Refining a minibinder against a histidine phosphatase family protein

The target was a histidine phosphatase family protein from Propionibacteriales, and the sequence used may represent a single domain of it.

Target sequence: MRHGKAEQFAASDHERRLTERGVADATEAGRWVRAHDKLPDHALVSSAQRTLGTWAAFADGAGCDLEPVVDRALYSAGTDAALEILRTVPADAARVIVIGHNPTMAYLVHLLDDGGADPEVFAEVSAGYPTSALAVLEVESPWDQLDVAGARIAAFHVGRG

Starting minibinder sequence: QRSIERLREIIERLEAILRRLEEMEEEDEDDEDAAERRKFRRRLIQWIEEILRFLRKELEKLEEEEEEAQ

The predicted pose of the binder on its target:
Amino acid sequence: MRHGKAEQFAASDHERRLTERGVADATEAGRWVRAHDKLPDHALVSSAQRTLGTWAAFADGAGCDLEPVVDRALYSAGTDAALEILRTVPADAARVIVIGHNPTMAYLVHLLDDGGADPEVFAEVSAGYPTSALAVLEVESPWDQLDVAGARIAAFHVGRG
Amino acid sequence: QRSIERLREIIERLEAILRRLEEMEEEDEDDEDAAERRKFRRRLIQWIEEILRFLRKELEKLEEEEEEAQ
């Protein structure tokens, strides 16, 4: 998931907070995940204020009481680093959400896809990855064996509250 | 850490994704939204091509090492 809409200015980029629009959009993404039976049991969240705010709004909308793993490495991660962080997910986790930044979130989704995505879903994800975009991927490997082309894009939803 | 066989599989899958991106129907309308979608797709294609160059180089290196060990 890419973070919600953020303010343009803050003391630093890391400290940029969600707008009211960003909160509303991330909250709706949480409602969508609940309505479609996609609630996560593990969460990886970048340390930036806008990704922390996105998680808080998402969790509120989903009605979930999950404690996220906050990781500063996700703030500046490329796709290789993000994939390594995904491999650290506990083996018993059934569904993981990652909340981070573009271009890495968009690129990671395509890097993981095995070419089996439905043509319409693939077209949507390939057309852009806006704020509060959520891609759902099906993974059949253990997390510590997750690799390039090891998943399939199953759904795409842009949170708009 | 990847085997030659696994690396060939990954390269083939990324090449398939690249072909799908290149074959996507372009919009006939010349509006701002269509221009942004084309720009995003072009950047994604360029990024996948960079990954493929890296992986092909790694594959060549592993294949040479295997031949030298024979």
């Amino acid at each position: 998931m890419r973070h919600g809409k953020a303010e343009q200015f803050a003391a630093s980029d890391h400290e940029r907070r969600l707008t009211e629009r960003g909160v509303a959009d991330a909250t709706e993404a949480g409602r969508w995940v609940r309505a479609h039976d996609k609630l996560p049991d593990h969460a990886l969240v970048s340390s930036a204020q806008r990704t922390l705010g996105t998680w808080a709004a998402f969790a509120d909308g989903a009605g979930c009481d999950l404690e996220p793993v906050v990781d500063r490495a996700l703030y500046s991660a490329g796709t290789d680093a993000a994939l390594e962080i995904l491999r650290t997910v506990p083996a018993d986790a059934a569904r993981v959400i990652v909340i981070g930044h573009n271009p890495t979130m968009a690129y990671l989704v395509h890097l993981l896809d095995d070419g089996g995505a439905d043509p319409e879903v693939f077209a949507e994800v390939s057309a852009g990855y806006p704020t509060s975009a959520l891609a759902v991927l099906e993974v059949e490997s253990p997390w510590d064996q997750l690799d390039v082309a090891g998943a399939r894009i199953a759904a795409f939803h842009v949170g708009r509250g | 850490q990847r085997s030659i066989e696994r690396l060939r599989e990954i390269i083939e899958r990324l090449e398939a994704i690249l072909r799908r991106l290149e074959e996507m129907e372009e919009e006939d309308e010349d509006d701002e939204d269509a221009a942004e979608r084309r720009k995003f797709r072009r950047r994604l294609i360029q990024w996948i091509e960079e990954i493929l160059r890296f992986l092909r180089k790694e594959l060549e290196k592993l294949e040479e090492e295997e031949e030298e060990a024979q």

The site combined helices and loops. The target's helices supplied a largely nonpolar surface, including Thr79, Ala106, Tyr107, His110, Leu111, Phe122, Ala123, Ser126 and Ala127. Its loops added acidic side chains and accessible backbone around Asp113 to Asp118 and Asp147 to Gly150, along with Gly128 and Tyr129.

The 70-residue binder met this site with two helices. Helix 1 ran from the target's Val148 toward Phe122, while helix 2 lay across the target's Ala127 and Tyr107. All structures and binding outcomes here were predicted by computer, not measured. Each step tested a mutation against the baseline, meaning the best design up to that point.

Step 1. The mutation p.Arg43Lys, in helix 2, was predicted to be tolerated. Arginine had only grazed the target's Tyr107, and lysine did likewise while keeping the positive charge. Elsewhere, binder Arg20 lost its hydrogen bond to the backbone of target Gly115, at no evident cost. The baseline stayed as it was.

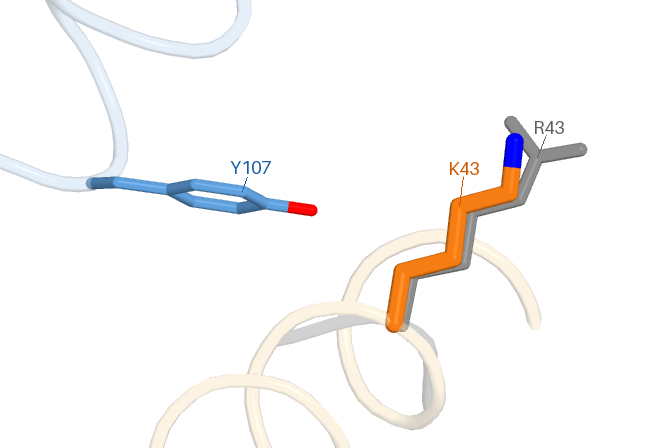
The p.Arg43Lys mutation beside target Tyr107, with the old side chain in gray, the new one in orange and the target residue in blue. Here and below, any dashes link polar atoms that lie close in one sampled model; the text follows the consensus of the predictions, so the two can differ.

Step 2. With p.Arg37Tyr, in helix 2, computed binding went down sharply. Arginine had rested against target Ala127, but the tyrosine variant could not be placed reliably on the target. A rigid ring may fit poorly where a flexible chain had lain, though there was no dependable structure to confirm this. The mutation was dropped.

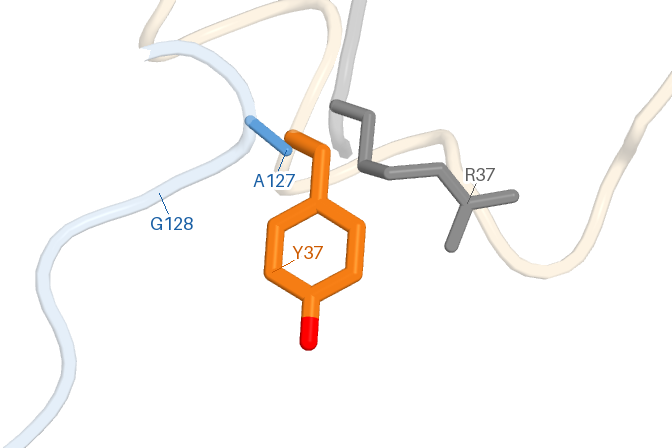
The p.Arg37Tyr mutation with target Ala127 and Gly128.

Step 3. In helix 1, p.Arg20Lys left computed binding about level. Arginine had hydrogen-bonded to the backbone of target Gly115 and Ala117 and leaned on Phe122. Lysine kept only the Phe122 contact, suggesting that those hydrogen bonds added little. The baseline retained arginine.

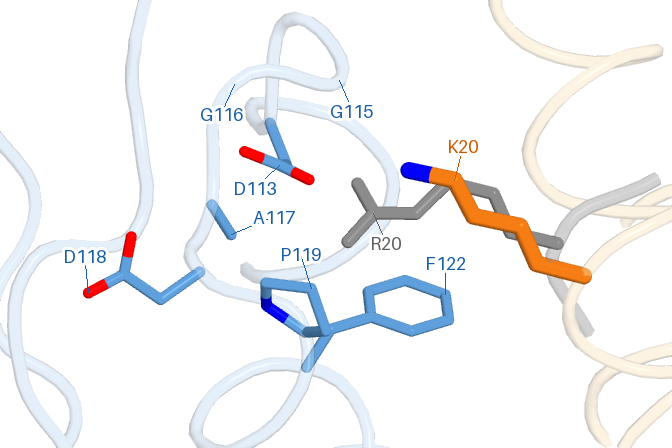
The p.Arg20Lys mutation with nearby target residues, including Gly115, Ala117 and Phe122.

Step 4. The helix 2 mutation p.Phe40Met was predicted to be severely damaging. Phenylalanine had nestled among the target's Ala106, Ser126, Ala127, Gly128 and Tyr129, whereas methionine gave no trustworthy bound arrangement. Both are hydrophobic, so the broad, flat shape of the ring probably mattered. Phenylalanine stayed.

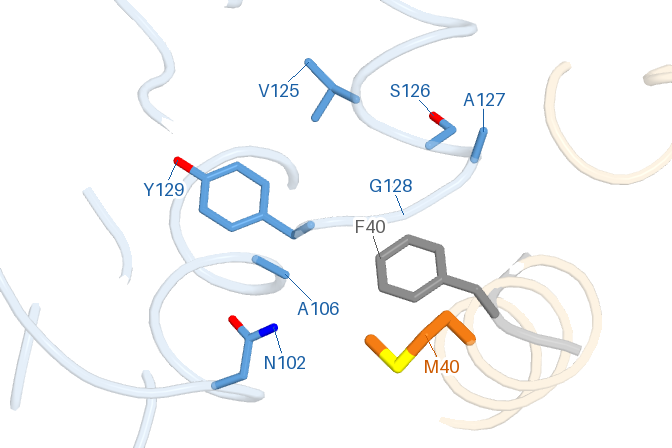
The p.Phe40Met mutation among target residues including Ala106 and Val125 to Tyr129.

Step 5. Computed binding was essentially unchanged by p.Arg43Ala. Alanine, like arginine, made only glancing contact with target Tyr107. Since both the charge and most of the side chain could be removed, this position appeared peripheral to the interface. The baseline was kept.

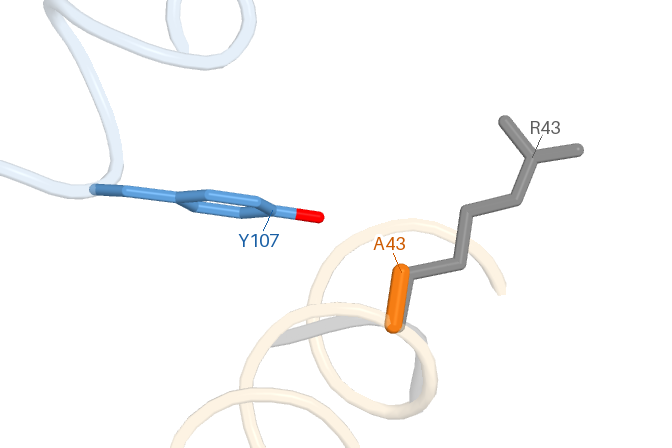
The p.Arg43Ala mutation next to target Tyr107.

Step 6. The mutation p.Phe40Leu was predicted to diminish binding greatly. In place of the ring's contacts with target Ala106 and Ser126 to Tyr129, no credible complex emerged. Branched leucine thus substituted no more successfully than flexible methionine, strengthening the inference that this patch favored an aromatic ring. Leucine was discarded.

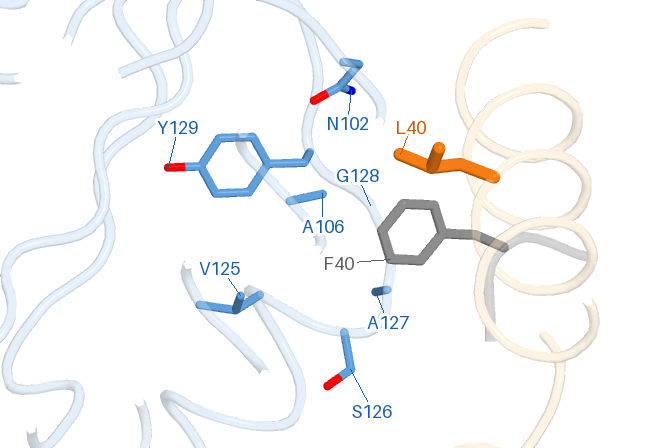
The p.Phe40Leu mutation with target Asn102, Ala106 and Val125 to Tyr129.

Step 7. Computed binding fell steeply with p.Arg41Tyr, in helix 2. Arginine had merely brushed target Ser126, yet the variant's position on the target became uncertain. So faint a contact did not explain the loss, although the ring might have lacked room. Arginine remained.

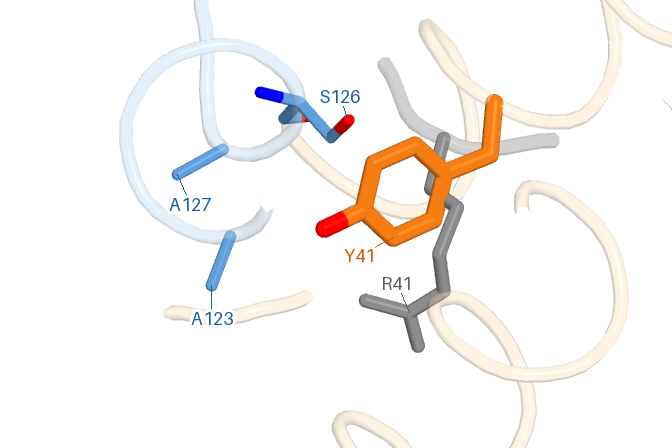
The p.Arg41Tyr mutation near target Ala123, Ser126 and Ala127.

Step 8. The helix 2 mutation p.Trp47Phe was predicted to boost binding greatly. Phenylalanine met the same target residues as tryptophan, namely Thr79, Tyr107 and Leu111, while binder Ile17 gained a contact with target Gly115. The contacts alone hardly accounted for so large a gain, but the smaller ring may have let the helices settle more comfortably. This design became the baseline.

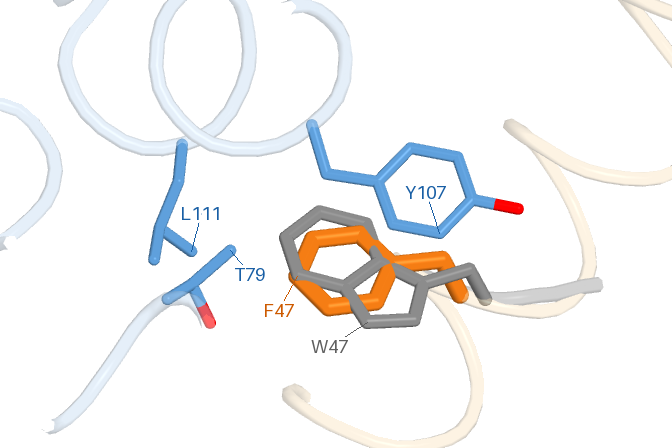
The p.Trp47Phe mutation with target Thr79, Tyr107 and Leu111.

Step 9. With p.Ala16Arg, in helix 1, computed binding went up. Alanine had made no lasting contact, whereas arginine reached the target loop, hydrogen-bonding to the Asp114 backbone and lying against Gly115. A long, positive side chain plausibly suited this acidic stretch. Binder Arg41 also gained hydrogen bonds to the target's Ala123 backbone and to Ser126, against which it now rested, while binder Arg6 lost its bond to the backbone of target Val148. The benefit may therefore have been partly indirect. The mutation joined Phe47 in the baseline.

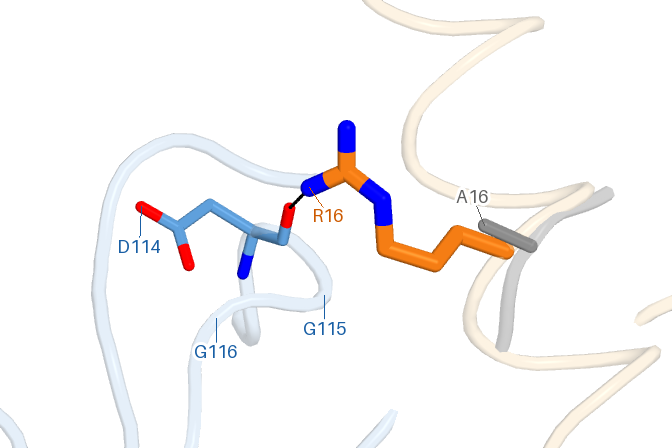
The p.Ala16Arg mutation beside target Asp114, Gly115 and Gly116.

Step 10. In the binder's N-terminal loop, p.Arg2Tyr was predicted to diminish binding. Arginine had formed a salt bridge with target Asp147. Tyrosine touched that aspartate and hydrogen-bonded to it, but offered no opposite charge. Binder Arg41 also lost its newly gained contacts with target Ala123 and Ser126, so either loss could have contributed. The mutation was not kept.

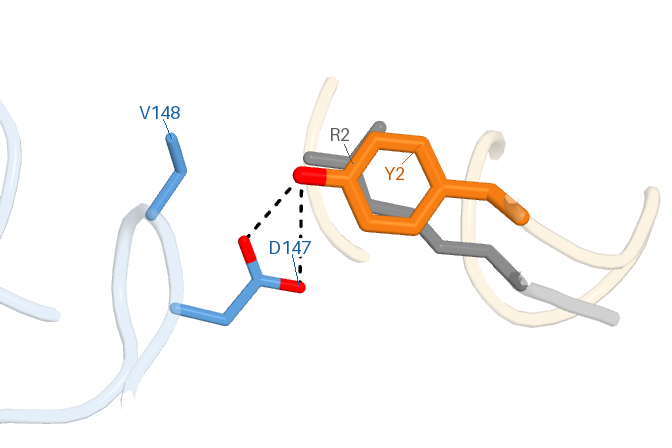
The p.Arg2Tyr mutation with target Asp147 and Val148.

Step 11. The helix 1 mutation p.Ile17Val was predicted to be advantageous. Valine, one carbon smaller, preserved the contacts with target Asp113 and Phe122 but gave up Gly115. Meanwhile, binder Leu14 reached target Ala149, and binder Ile48 reached target His110. Trimming this side chain may have allowed its neighbors to approach more closely. Valine was carried forward with Arg16 and Phe47.

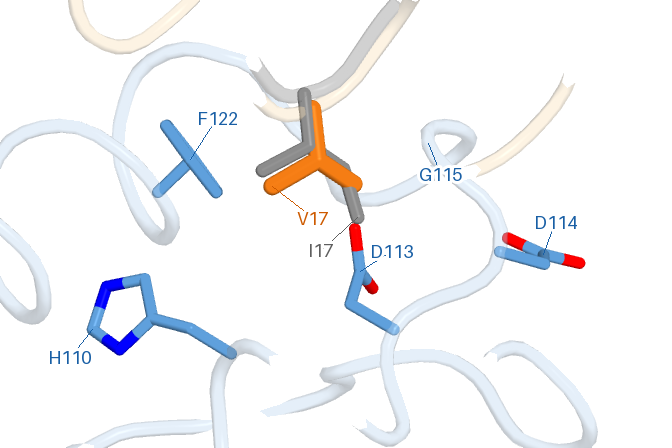
The p.Ile17Val mutation among target His110, Asp113, Asp114, Gly115 and Phe122.

Step 12. With p.Arg43Met, computed binding held steady. Methionine sat more fully against target Tyr107 than arginine had, while binder Arg16 lost its contact with target Gly115. Together with the lysine and alanine results, this suggested a permissive position where extra contact brought no net reward. The baseline did not change.

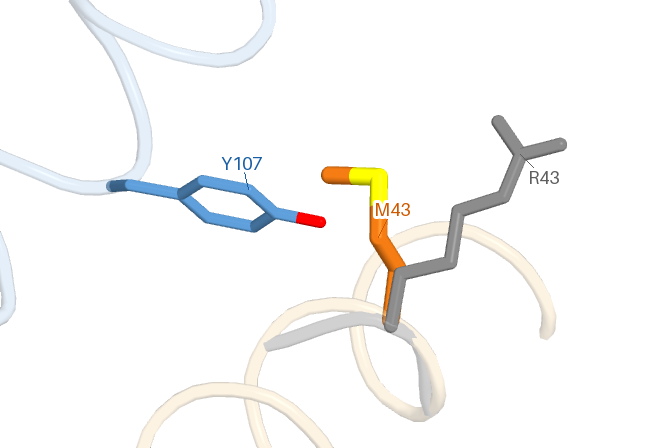
The p.Arg43Met mutation alongside target Tyr107.

Step 13. In helix 2, p.Leu44Met was predicted to be tolerated, with no clear gain. Leucine had touched the target's Tyr107, His110 and Ser126. Methionine exchanged Ser126 for Ala106, and binder Phe40 picked up target His110. Either hydrophobic chain seemed able to fill this space, and leucine stayed in the baseline.

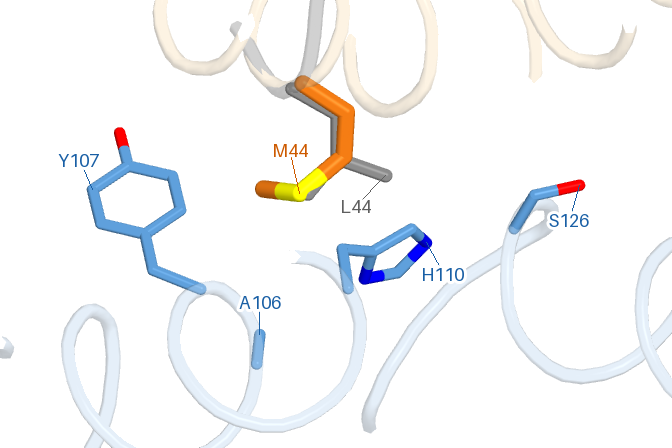
The p.Leu44Met mutation with target Ala106, Tyr107, His110 and Ser126.

Step 14. The mutation p.Phe47Asp sent computed binding far down. Of the ring's target partners, aspartate kept Tyr107 but lost Thr79 and Leu111. Binder Leu14 shifted from target Val148 to Leu111, and binder Arg41 and Ile48 lost contact with target Ala127 and His110, respectively. A short, charged group probably covered this nonpolar patch poorly and was costly to withdraw from water. Phenylalanine was retained.

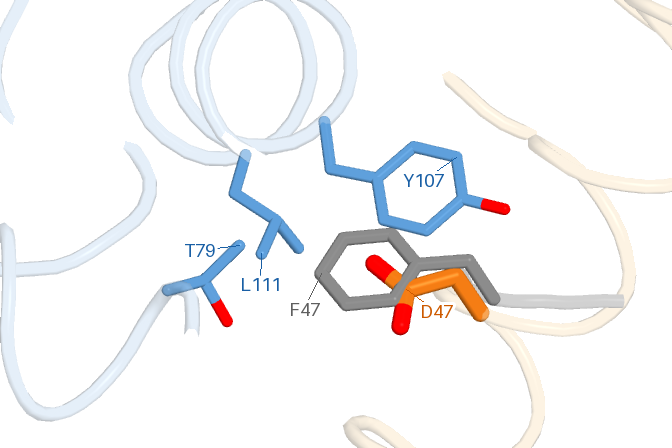
The p.Phe47Asp mutation with target Thr79, Tyr107 and Leu111.

Step 15. Near the end of helix 2, p.Glu68Ala made no appreciable difference to computed binding. Neither glutamate nor alanine engaged the target consistently, as expected for a position outside the interface. The baseline stood.

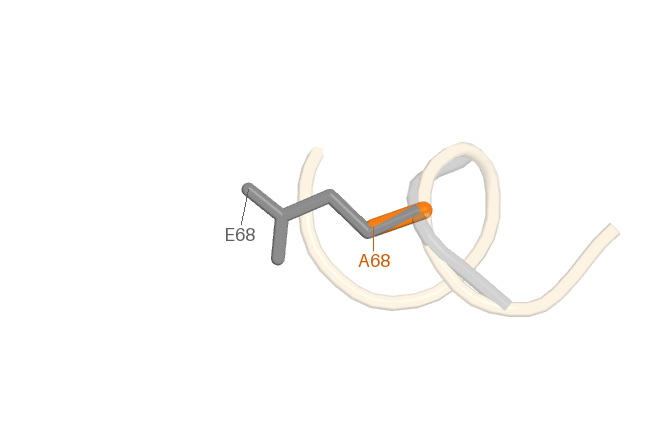
The p.Glu68Ala mutation, with no target residue near enough to be drawn.

Step 16. The helix 1 mutation p.Ile10Phe was predicted to be highly damaging. Isoleucine had lain against target Val148, and phenylalanine touched both Val148 and Asp147. However, binder Arg41 lost its hydrogen bond to the backbone of target Ala123 and its interactions with Ser126. The larger ring may have nudged the whole binder out of position, a reminder that added local contact can carry a distant cost. Isoleucine was kept.

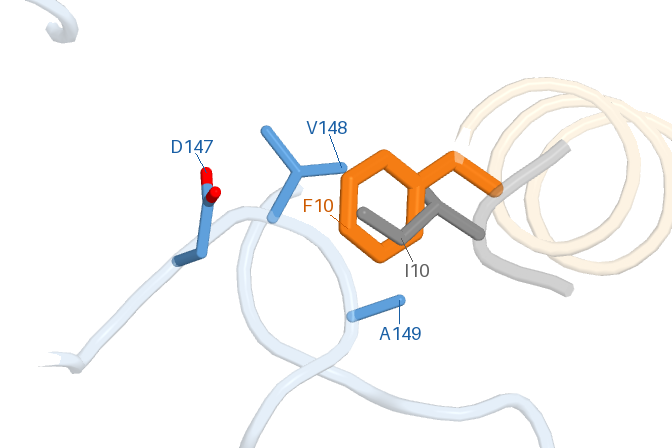
The p.Ile10Phe mutation beside target Asp147, Val148 and Ala149.

The best design overall was the baseline established in step 11, p.Ala16Arg+p.Ile17Val+p.Trp47Phe. Its computed binding was far above that of the starting design, and its interface was predicted with confidence.

Final sequence: QRSIERLREIIERLERVLRRLEEMEEEDEDDEDAAERRKFRRRLIQFIEEILRFLRKELEKLEEEEEEAQ

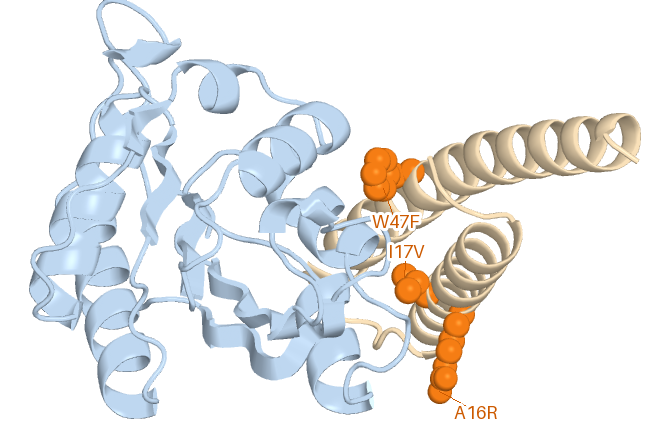
The whole final complex, with the target in pale blue, the binder in pale orange and the side chains that differ from the start as orange spheres.

The predictions favored a binder with a closely sized hydrophobic face. On helix 2, that meant phenylalanine at position 40, against target Ala106 and Ser126 to Tyr129, and phenylalanine at position 47, against target Thr79, Tyr107 and Leu111. Between them, position 44 accepted leucine or methionine. On helix 1, the smaller of the side chains compared was preferred at position 10, with isoleucine against target Val148, and at position 17, with valine against target Asp113 and Phe122.

Around that face, the predictions favored arginine at binder position 2 for target Asp147, at 16 for the loop around target Gly115, at 37 for target Ala127, and at 41 for target Ala123 and Ser126, although each was compared with only one alternative. Binder positions 43 and 68 were indifferent to the mutations tried, and position 20 accepted lysine. The changes predicted to be worth avoiding were methionine or leucine at 40, aspartate or a return to tryptophan at 47, phenylalanine at 10, and tyrosine in place of arginine at 2, 37 or 41.